# Reading substitutions in a minibinder against ClpS

The target is the ATP-dependent Clp protease adapter protein ClpS from Clostridiaceae.

Target sequence: MTQKTVLKQKPQLKIKPPSMYKVIIHNDDYTTMEFVVEVLIKIFEKSAVEATKIMYDVHRRGIGVAGVYVYDIAATKIMQAVKMAESSGFPLKFSMEEE

Starting binder sequence: QPSRYSPAEEAGIVIMLVLLAAAAVLRELRQGGHRLARELREFVAQLRRDGFDEAVDEALERAEEMTEEEAAREARRLARRYRRFGR

The predicted pose of the binder on its target:
């Protein structure tokens, strides 16, 4: 019976998907809300409205999720965001945690 | 949490955030797009679930009487009052 091979066309995939990382943006007393929205739009590719929603989350909870990415992308975006903040004179901080 | 902002200050921050988002929606609508309007509706639903009905109602009433430029300017004015992101 050759249909065993056909039945195996959808093998049980046990390949572990790559780990995803949440990029966490942290509240501080110095960075302006306008700058945070700018970073979320430019680096993390959020819409203007979604960036505002993330700002609300940071205000309410002290942290917000700027995005979820595979490790290398999350790390790259954090480096870009930190450079942007440093260039503007803000102490804005990011971290990442496995989802 | 109690030491960060009074209820009136929290309402003001919510109004500021809604006006900022509304300005972006008004800009998109002028350009013929509608995606941000849907996103704003969802954000407003979250704010209402979090207990900010009155602030949301006020912000939306104000935005109805504003151009994009007026909403952005008012949001920026309020943002200067709450300039510090966390406190």

All structures and binding outcomes here are computed predictions, not measurements.

## Design 1: E10Q and L36D

In the starting binder, our first incumbent, Glu10 in helix 1 hydrogen-bonds to target His59, and Leu36 in helix 2 rests against target Val49. How do E10Q and L36D affect the favourability of binding?

Prediction: It goes down. Gln10 only grazes His59, and Asp36 finds no steady partner. Either loss could be responsible, and neither substitution is kept.

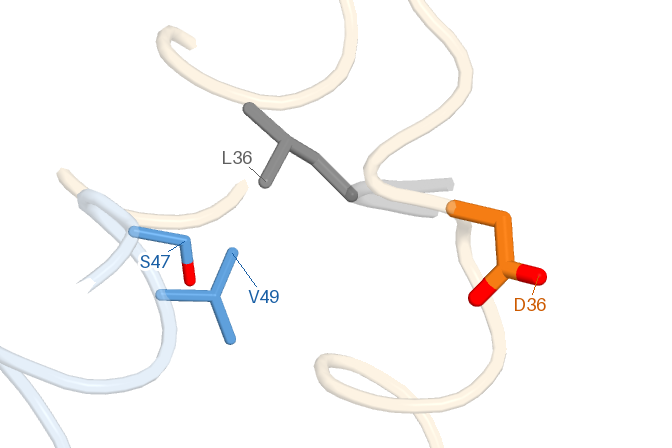
L36D beside target Ser47 and Val49, with the old side chain gray, the new one orange and target residues blue. Each close-up shows one of several predicted models, with close polar atoms joined by dashes; only those that persist from model to model count as bonds in the text.

## Design 2: L17S and F43L

Binder Leu17 in helix 1 and Phe43 in helix 2 both contact target Thr52 and Tyr56, and Phe43 also reaches Lys53. Should the L17S and F43L variant bind worse than the incumbent?

Prediction: Yes, worse. Ser17 hardly reaches the target, and Leu43 retains only Lys53. Other binder contacts with Tyr56 also disappear, suggesting that the smaller side chains together undermine this hydrophobic patch.

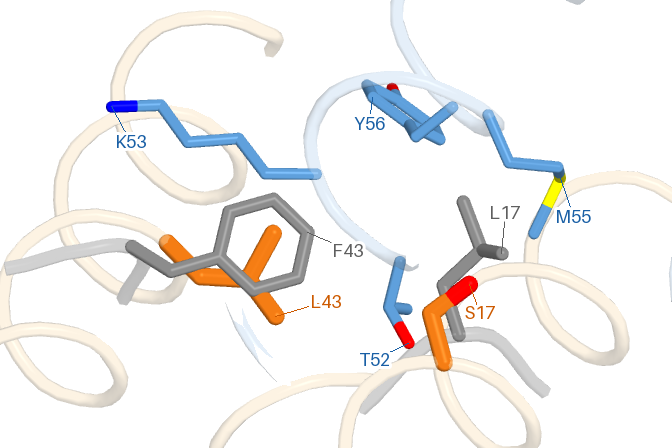
L17S and F43L near target Thr52, Lys53, Met55 and Tyr56.

## Design 3: D50M

Binder Asp50 in helix 2 lies against target Tyr56 and hydrogen-bonds to it. Does D50M strengthen or weaken binding?

Prediction: It weakens binding greatly. Met50 contacts target Tyr56 and Arg60, but the hydrogen bond is gone, and binder Glu10 and Ile13 stop packing against target His59. Nonpolar contact seems a poor replacement for the carboxylate's bond.

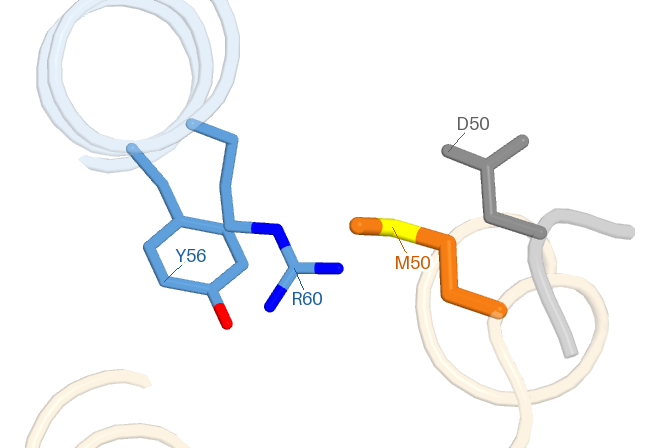
D50M beside target Tyr56 and Arg60.

## Design 4: L17V and F52Y

Binder Leu17 meets target Thr52 and Tyr56, while Phe52 in helix 3 meets target Tyr56 and Arg60. Do L17V and F52Y leave binding better or worse?

Prediction: Neither; it looks about equal, so the incumbent stays. Val17 preserves both contacts, whereas Tyr52 only brushes Tyr56. New packing on Tyr56 from binder Ile13 and Val14 may compensate.

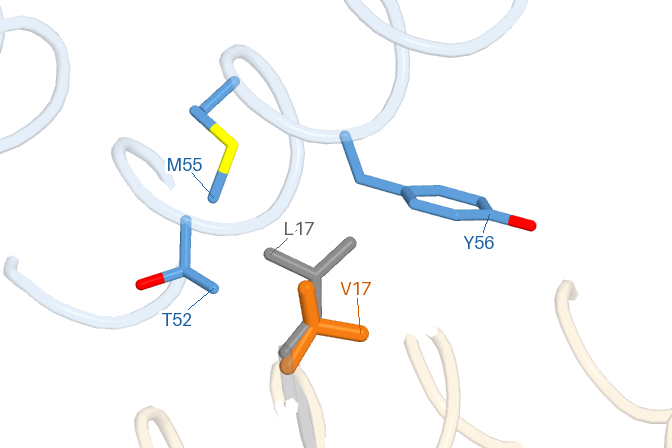
L17V near target Thr52, Met55 and Tyr56.

## Design 5: I13S

Binder Ile13 in helix 1 leans on target His59. Which binds more strongly, the I13S variant or the incumbent?

Prediction: The incumbent. Ser13 scarcely touches His59, and binder Glu10 loses its hydrogen bond and packing there too. The larger nonpolar side chain may help seat this stretch of helix.

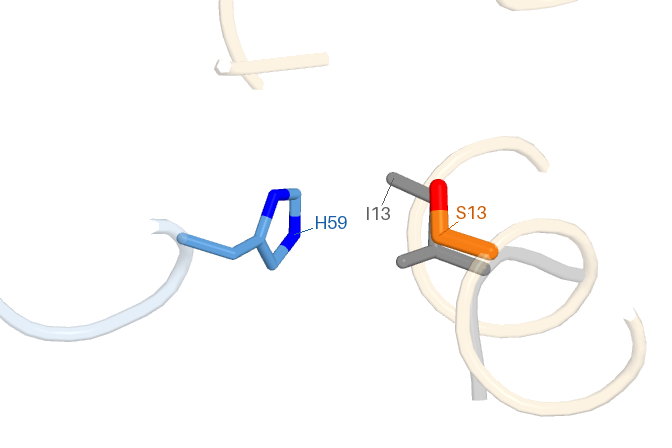
I13S beside target His59.

## Design 6: R76E

Binder Arg76 in helix 4 only skims target Glu34. What does R76E do to the favourability of binding?

Prediction: It is essentially unaffected, and the substitution is dropped. Glu76 likewise skims Glu34, probably too loosely for the charge reversal to matter.

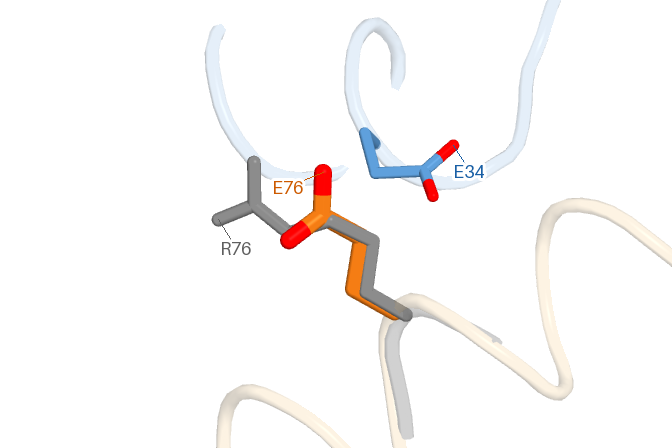
R76E near target Glu34.

## Design 7: Q46K

Binder Gln46 in helix 2 touches target Tyr56 and hydrogen-bonds to Asp57. Should we expect Q46K to bind worse than the incumbent?

Prediction: No, about the same, so the starting binder stays. Lys46 contacts target Lys53 and Tyr56 and forms a salt bridge with Asp57. Repulsion from nearby target Arg61 may cancel that attraction.

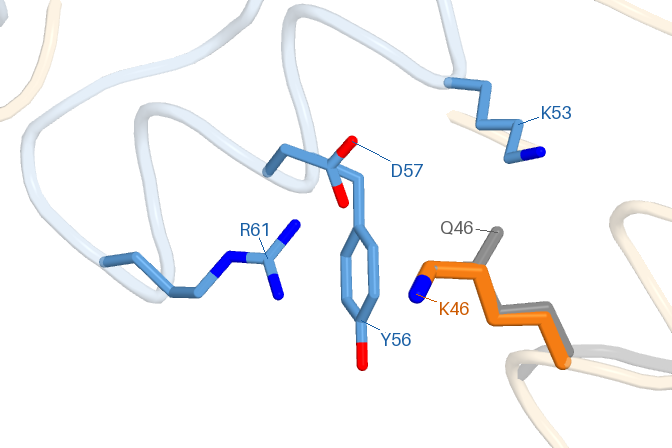
Q46K among target Lys53, Tyr56, Asp57 and Arg61.

## Design 8: Q1M and R83P

Binder Gln1 has no steady target contact, while Arg83 in the C-terminal loop rests on target Thr32. Do Q1M and R83P strengthen or weaken binding?

Prediction: They strengthen it, and both enter the new incumbent. Met1 remains unengaged, but Pro83 makes a backbone-to-backbone hydrogen bond with target Met33. Binder Phe85 gains contact with Met33 and a backbone hydrogen bond to target His59, although Ile13 loses its packing there. Proline may hold the loop in a useful shape, but its effect is not isolated from Q1M.

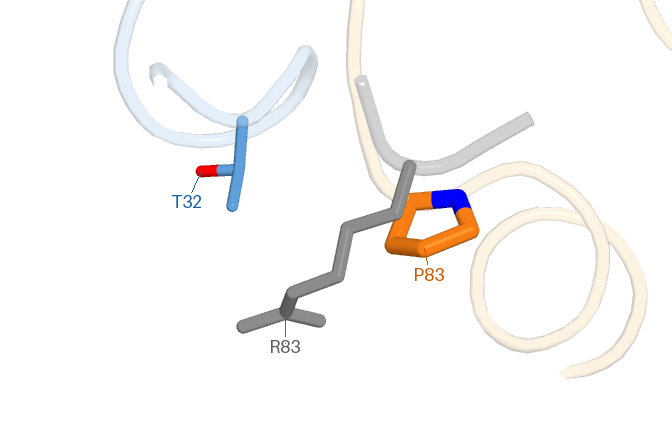
R83P beside target Thr32.

## Design 9: L20M and Q46E

Binder Leu20 in helix 1 grazes target Thr52, and Gln46 now touches target Lys53 as well as Tyr56 and Asp57. Is binding better or worse with L20M and Q46E?

Prediction: About equal, and neither is kept. Met20 stays peripheral. Glu46 forms a salt bridge with Lys53 but sits near the negative Asp57, so either charge at position 46 appears to meet both attraction and repulsion.

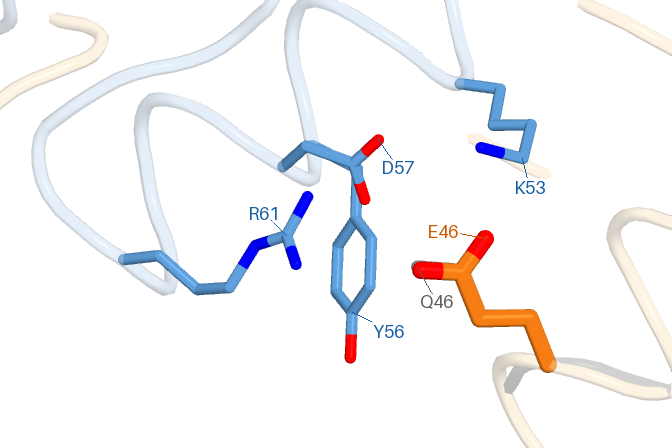
Q46E among target Lys53, Tyr56, Asp57 and Arg61.

## Design 10: F85L

Phe85 in the binder's C-terminal loop nestles among target Asn27, Asp28, Thr31, Met33, Val36, Met55, Val58 and Leu92. How does F85L rank against the incumbent?

Prediction: The variant appears stronger and becomes the incumbent. Leu85 keeps the backbone hydrogen bonds to target Thr31 and His59 and packs against Asn27, Thr31, Val36, Met55, Val58 and His59. Some contacts are lost, but the smaller, more flexible side chain may fit this largely hydrophobic pocket with less strain.

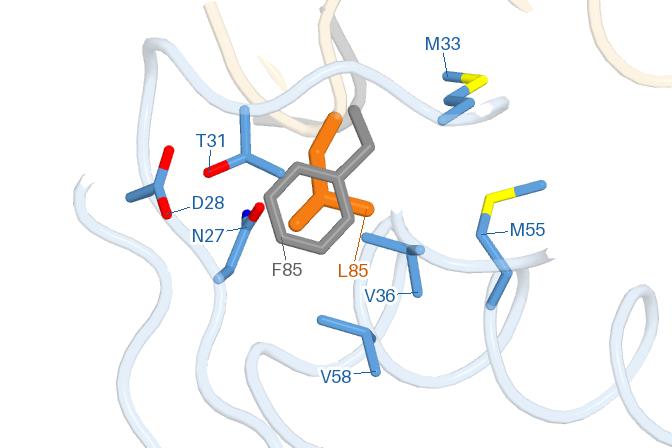
F85L among target Asn27, Asp28, Thr31, Met33, Val36, Met55 and Val58.

## Design 11: L20R and E39Q

Binder Leu20 brushes target Thr52, while Glu39 in helix 2 hydrogen-bonds to target Ser47, touches Val49 and lies near the like-charged Glu50. How do L20R and E39Q affect the favourability of binding?

Prediction: It hardly changes, and the incumbent stands. Arg20 makes only glancing contact. Gln39 keeps Ser47 and Val49 without the like-charge pairing, which suggests that this repulsion costs little.

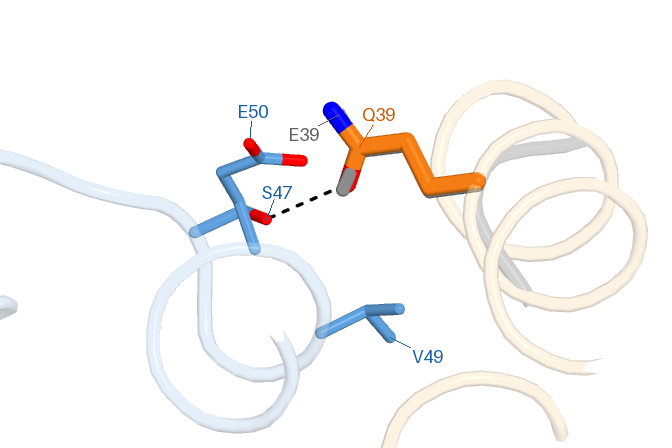
E39Q near target Ser47, Val49 and Glu50.

## Design 12: M16L and G86N

Binder Met16 in helix 1 barely reaches target Met33, and the backbone of loop residue Gly86 hydrogen-bonds to target Asn27 and Asp28. Should M16L with G86N bind worse than the incumbent?

Prediction: No, about the same, and neither is carried forward. Leu16 has no steady contact. Asn86 hydrogen-bonds to target Asp29 instead, possibly an even exchange.

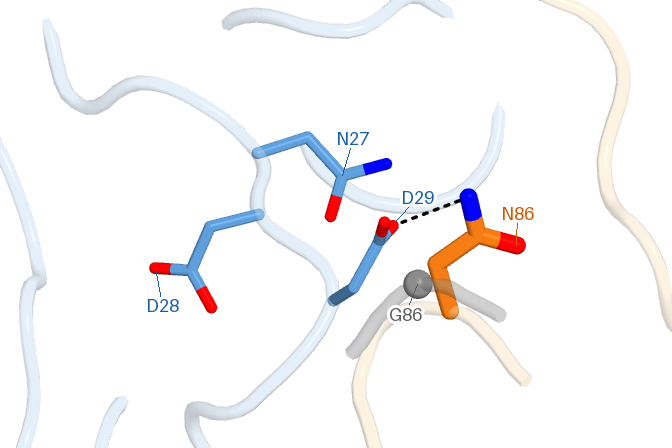
G86N beside target Asn27, Asp28 and Asp29.

## Design 13: F43R

Binder Phe43 lies across target Thr52, Lys53 and Tyr56. Does F43R strengthen or weaken binding?

Prediction: It weakens binding sharply. Arg43 touches target Val49 and Lys53 but leaves Thr52 and Tyr56, and binder Leu36 and Gln46 also lose packing. A flexible, charged side chain probably cannot cover this patch as the aromatic ring does.

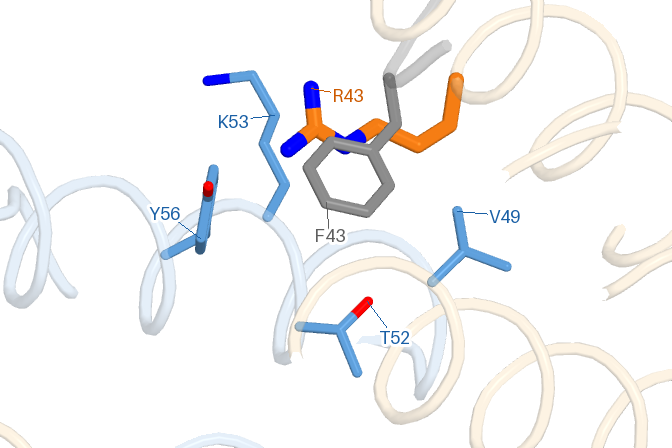
F43R near target Val49, Thr52, Lys53 and Tyr56.

## Design 14: L20R

Binder Leu20 makes only slight contact with target Thr52. Does L20R on its own leave binding better or worse?

Prediction: Neither, so Leu20 stays. Arg20 settles against target Val37, but this position seems too peripheral to contribute much.

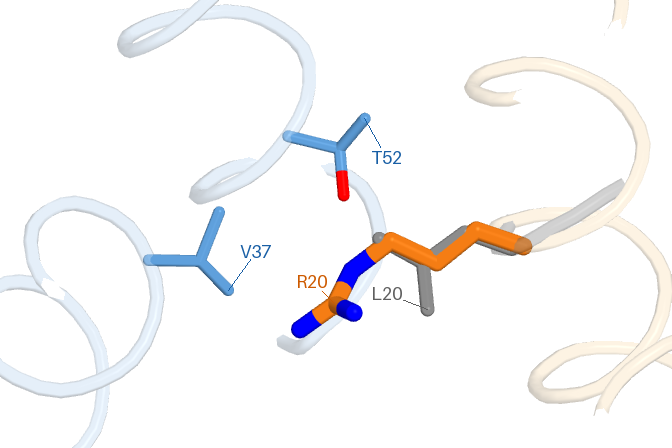
L20R near target Val37 and Thr52.

## Design 15: D50F

Binder Asp50 still touches and hydrogen-bonds to target Tyr56. Which binds more strongly, the D50F variant or the incumbent?

Prediction: The incumbent, by a wide margin. Phe50 contacts target Tyr56, Arg60 and Arg61 but cannot supply the hydrogen bond. As with methionine, added packing apparently fails to make up for it.

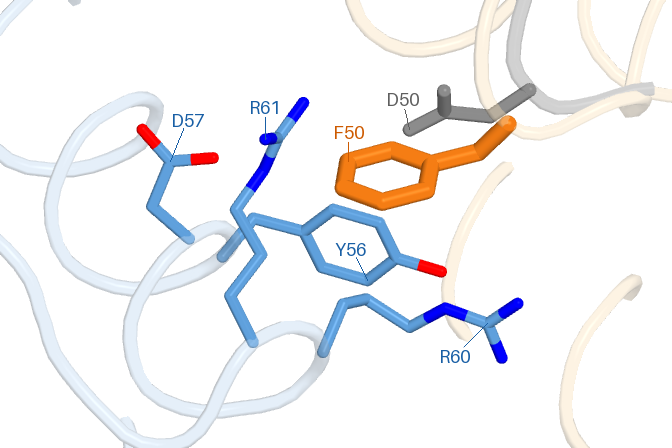
D50F among target Tyr56, Asp57, Arg60 and Arg61.

## Design 16: E10L

Binder Glu10 touches and hydrogen-bonds to target His59, and in this incumbent also forms a salt bridge with Arg60. How does E10L affect the favourability of binding?

Prediction: It falls steeply. Leu10 makes no steady target contact, and losing the polar links to His59 and Arg60 is the likely cause.

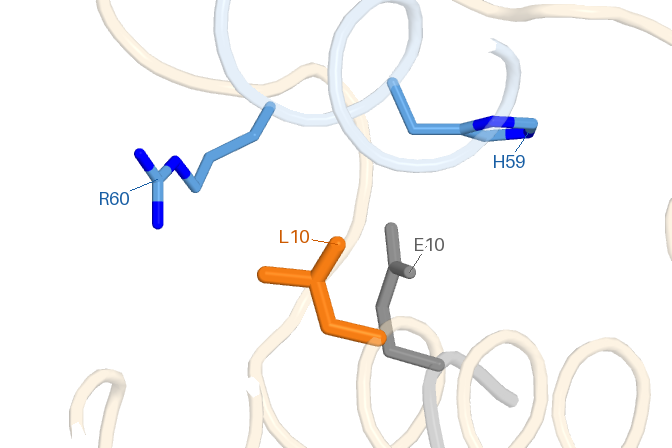
E10L near target His59 and Arg60.

## What this target wants from a binder

The best binder overall is design 10, which carries Q1M, R83P and F85L and is predicted to bind far better than the start.

Final sequence: MPSRYSPAEEAGIVIMLVLLAAAAVLRELRQGGHRLARELREFVAQLRRDGFDEAVDEALERAEEMTEEEAAREARRLARRYPRLGR

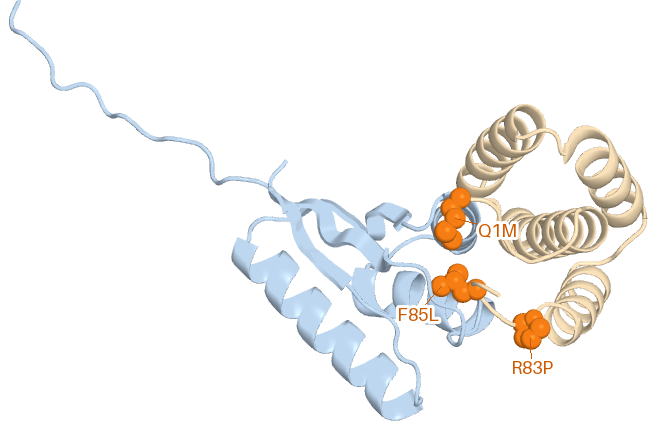
The final complex, with the target pale blue, the binder pale orange and the side chains changed by Q1M, R83P and F85L as orange spheres.

The predictions favor a C-terminal loop that hydrogen-bonds through its backbone and places leucine, in preference to phenylalanine, at position 85 among target Val36, Met55 and Val58. They also favor binder Pro83, though it is tested only alongside Met1.

On the binder's helices, they favor aromatic Phe43 and a nonpolar residue at 17 against target Thr52 and Tyr56, and isoleucine over serine at 13. Carboxylates suit position 10, facing target His59 and Arg60, and position 50, facing Tyr56. Binder positions 20, 46 and 76 tolerate the substitutions tried without predicted gain.

The predictions argue most strongly against hydrophobic replacements at 10 or 50 and arginine at 43. They also disfavor shrinking 17 and 43 together, and pairing Gln10 with Asp36.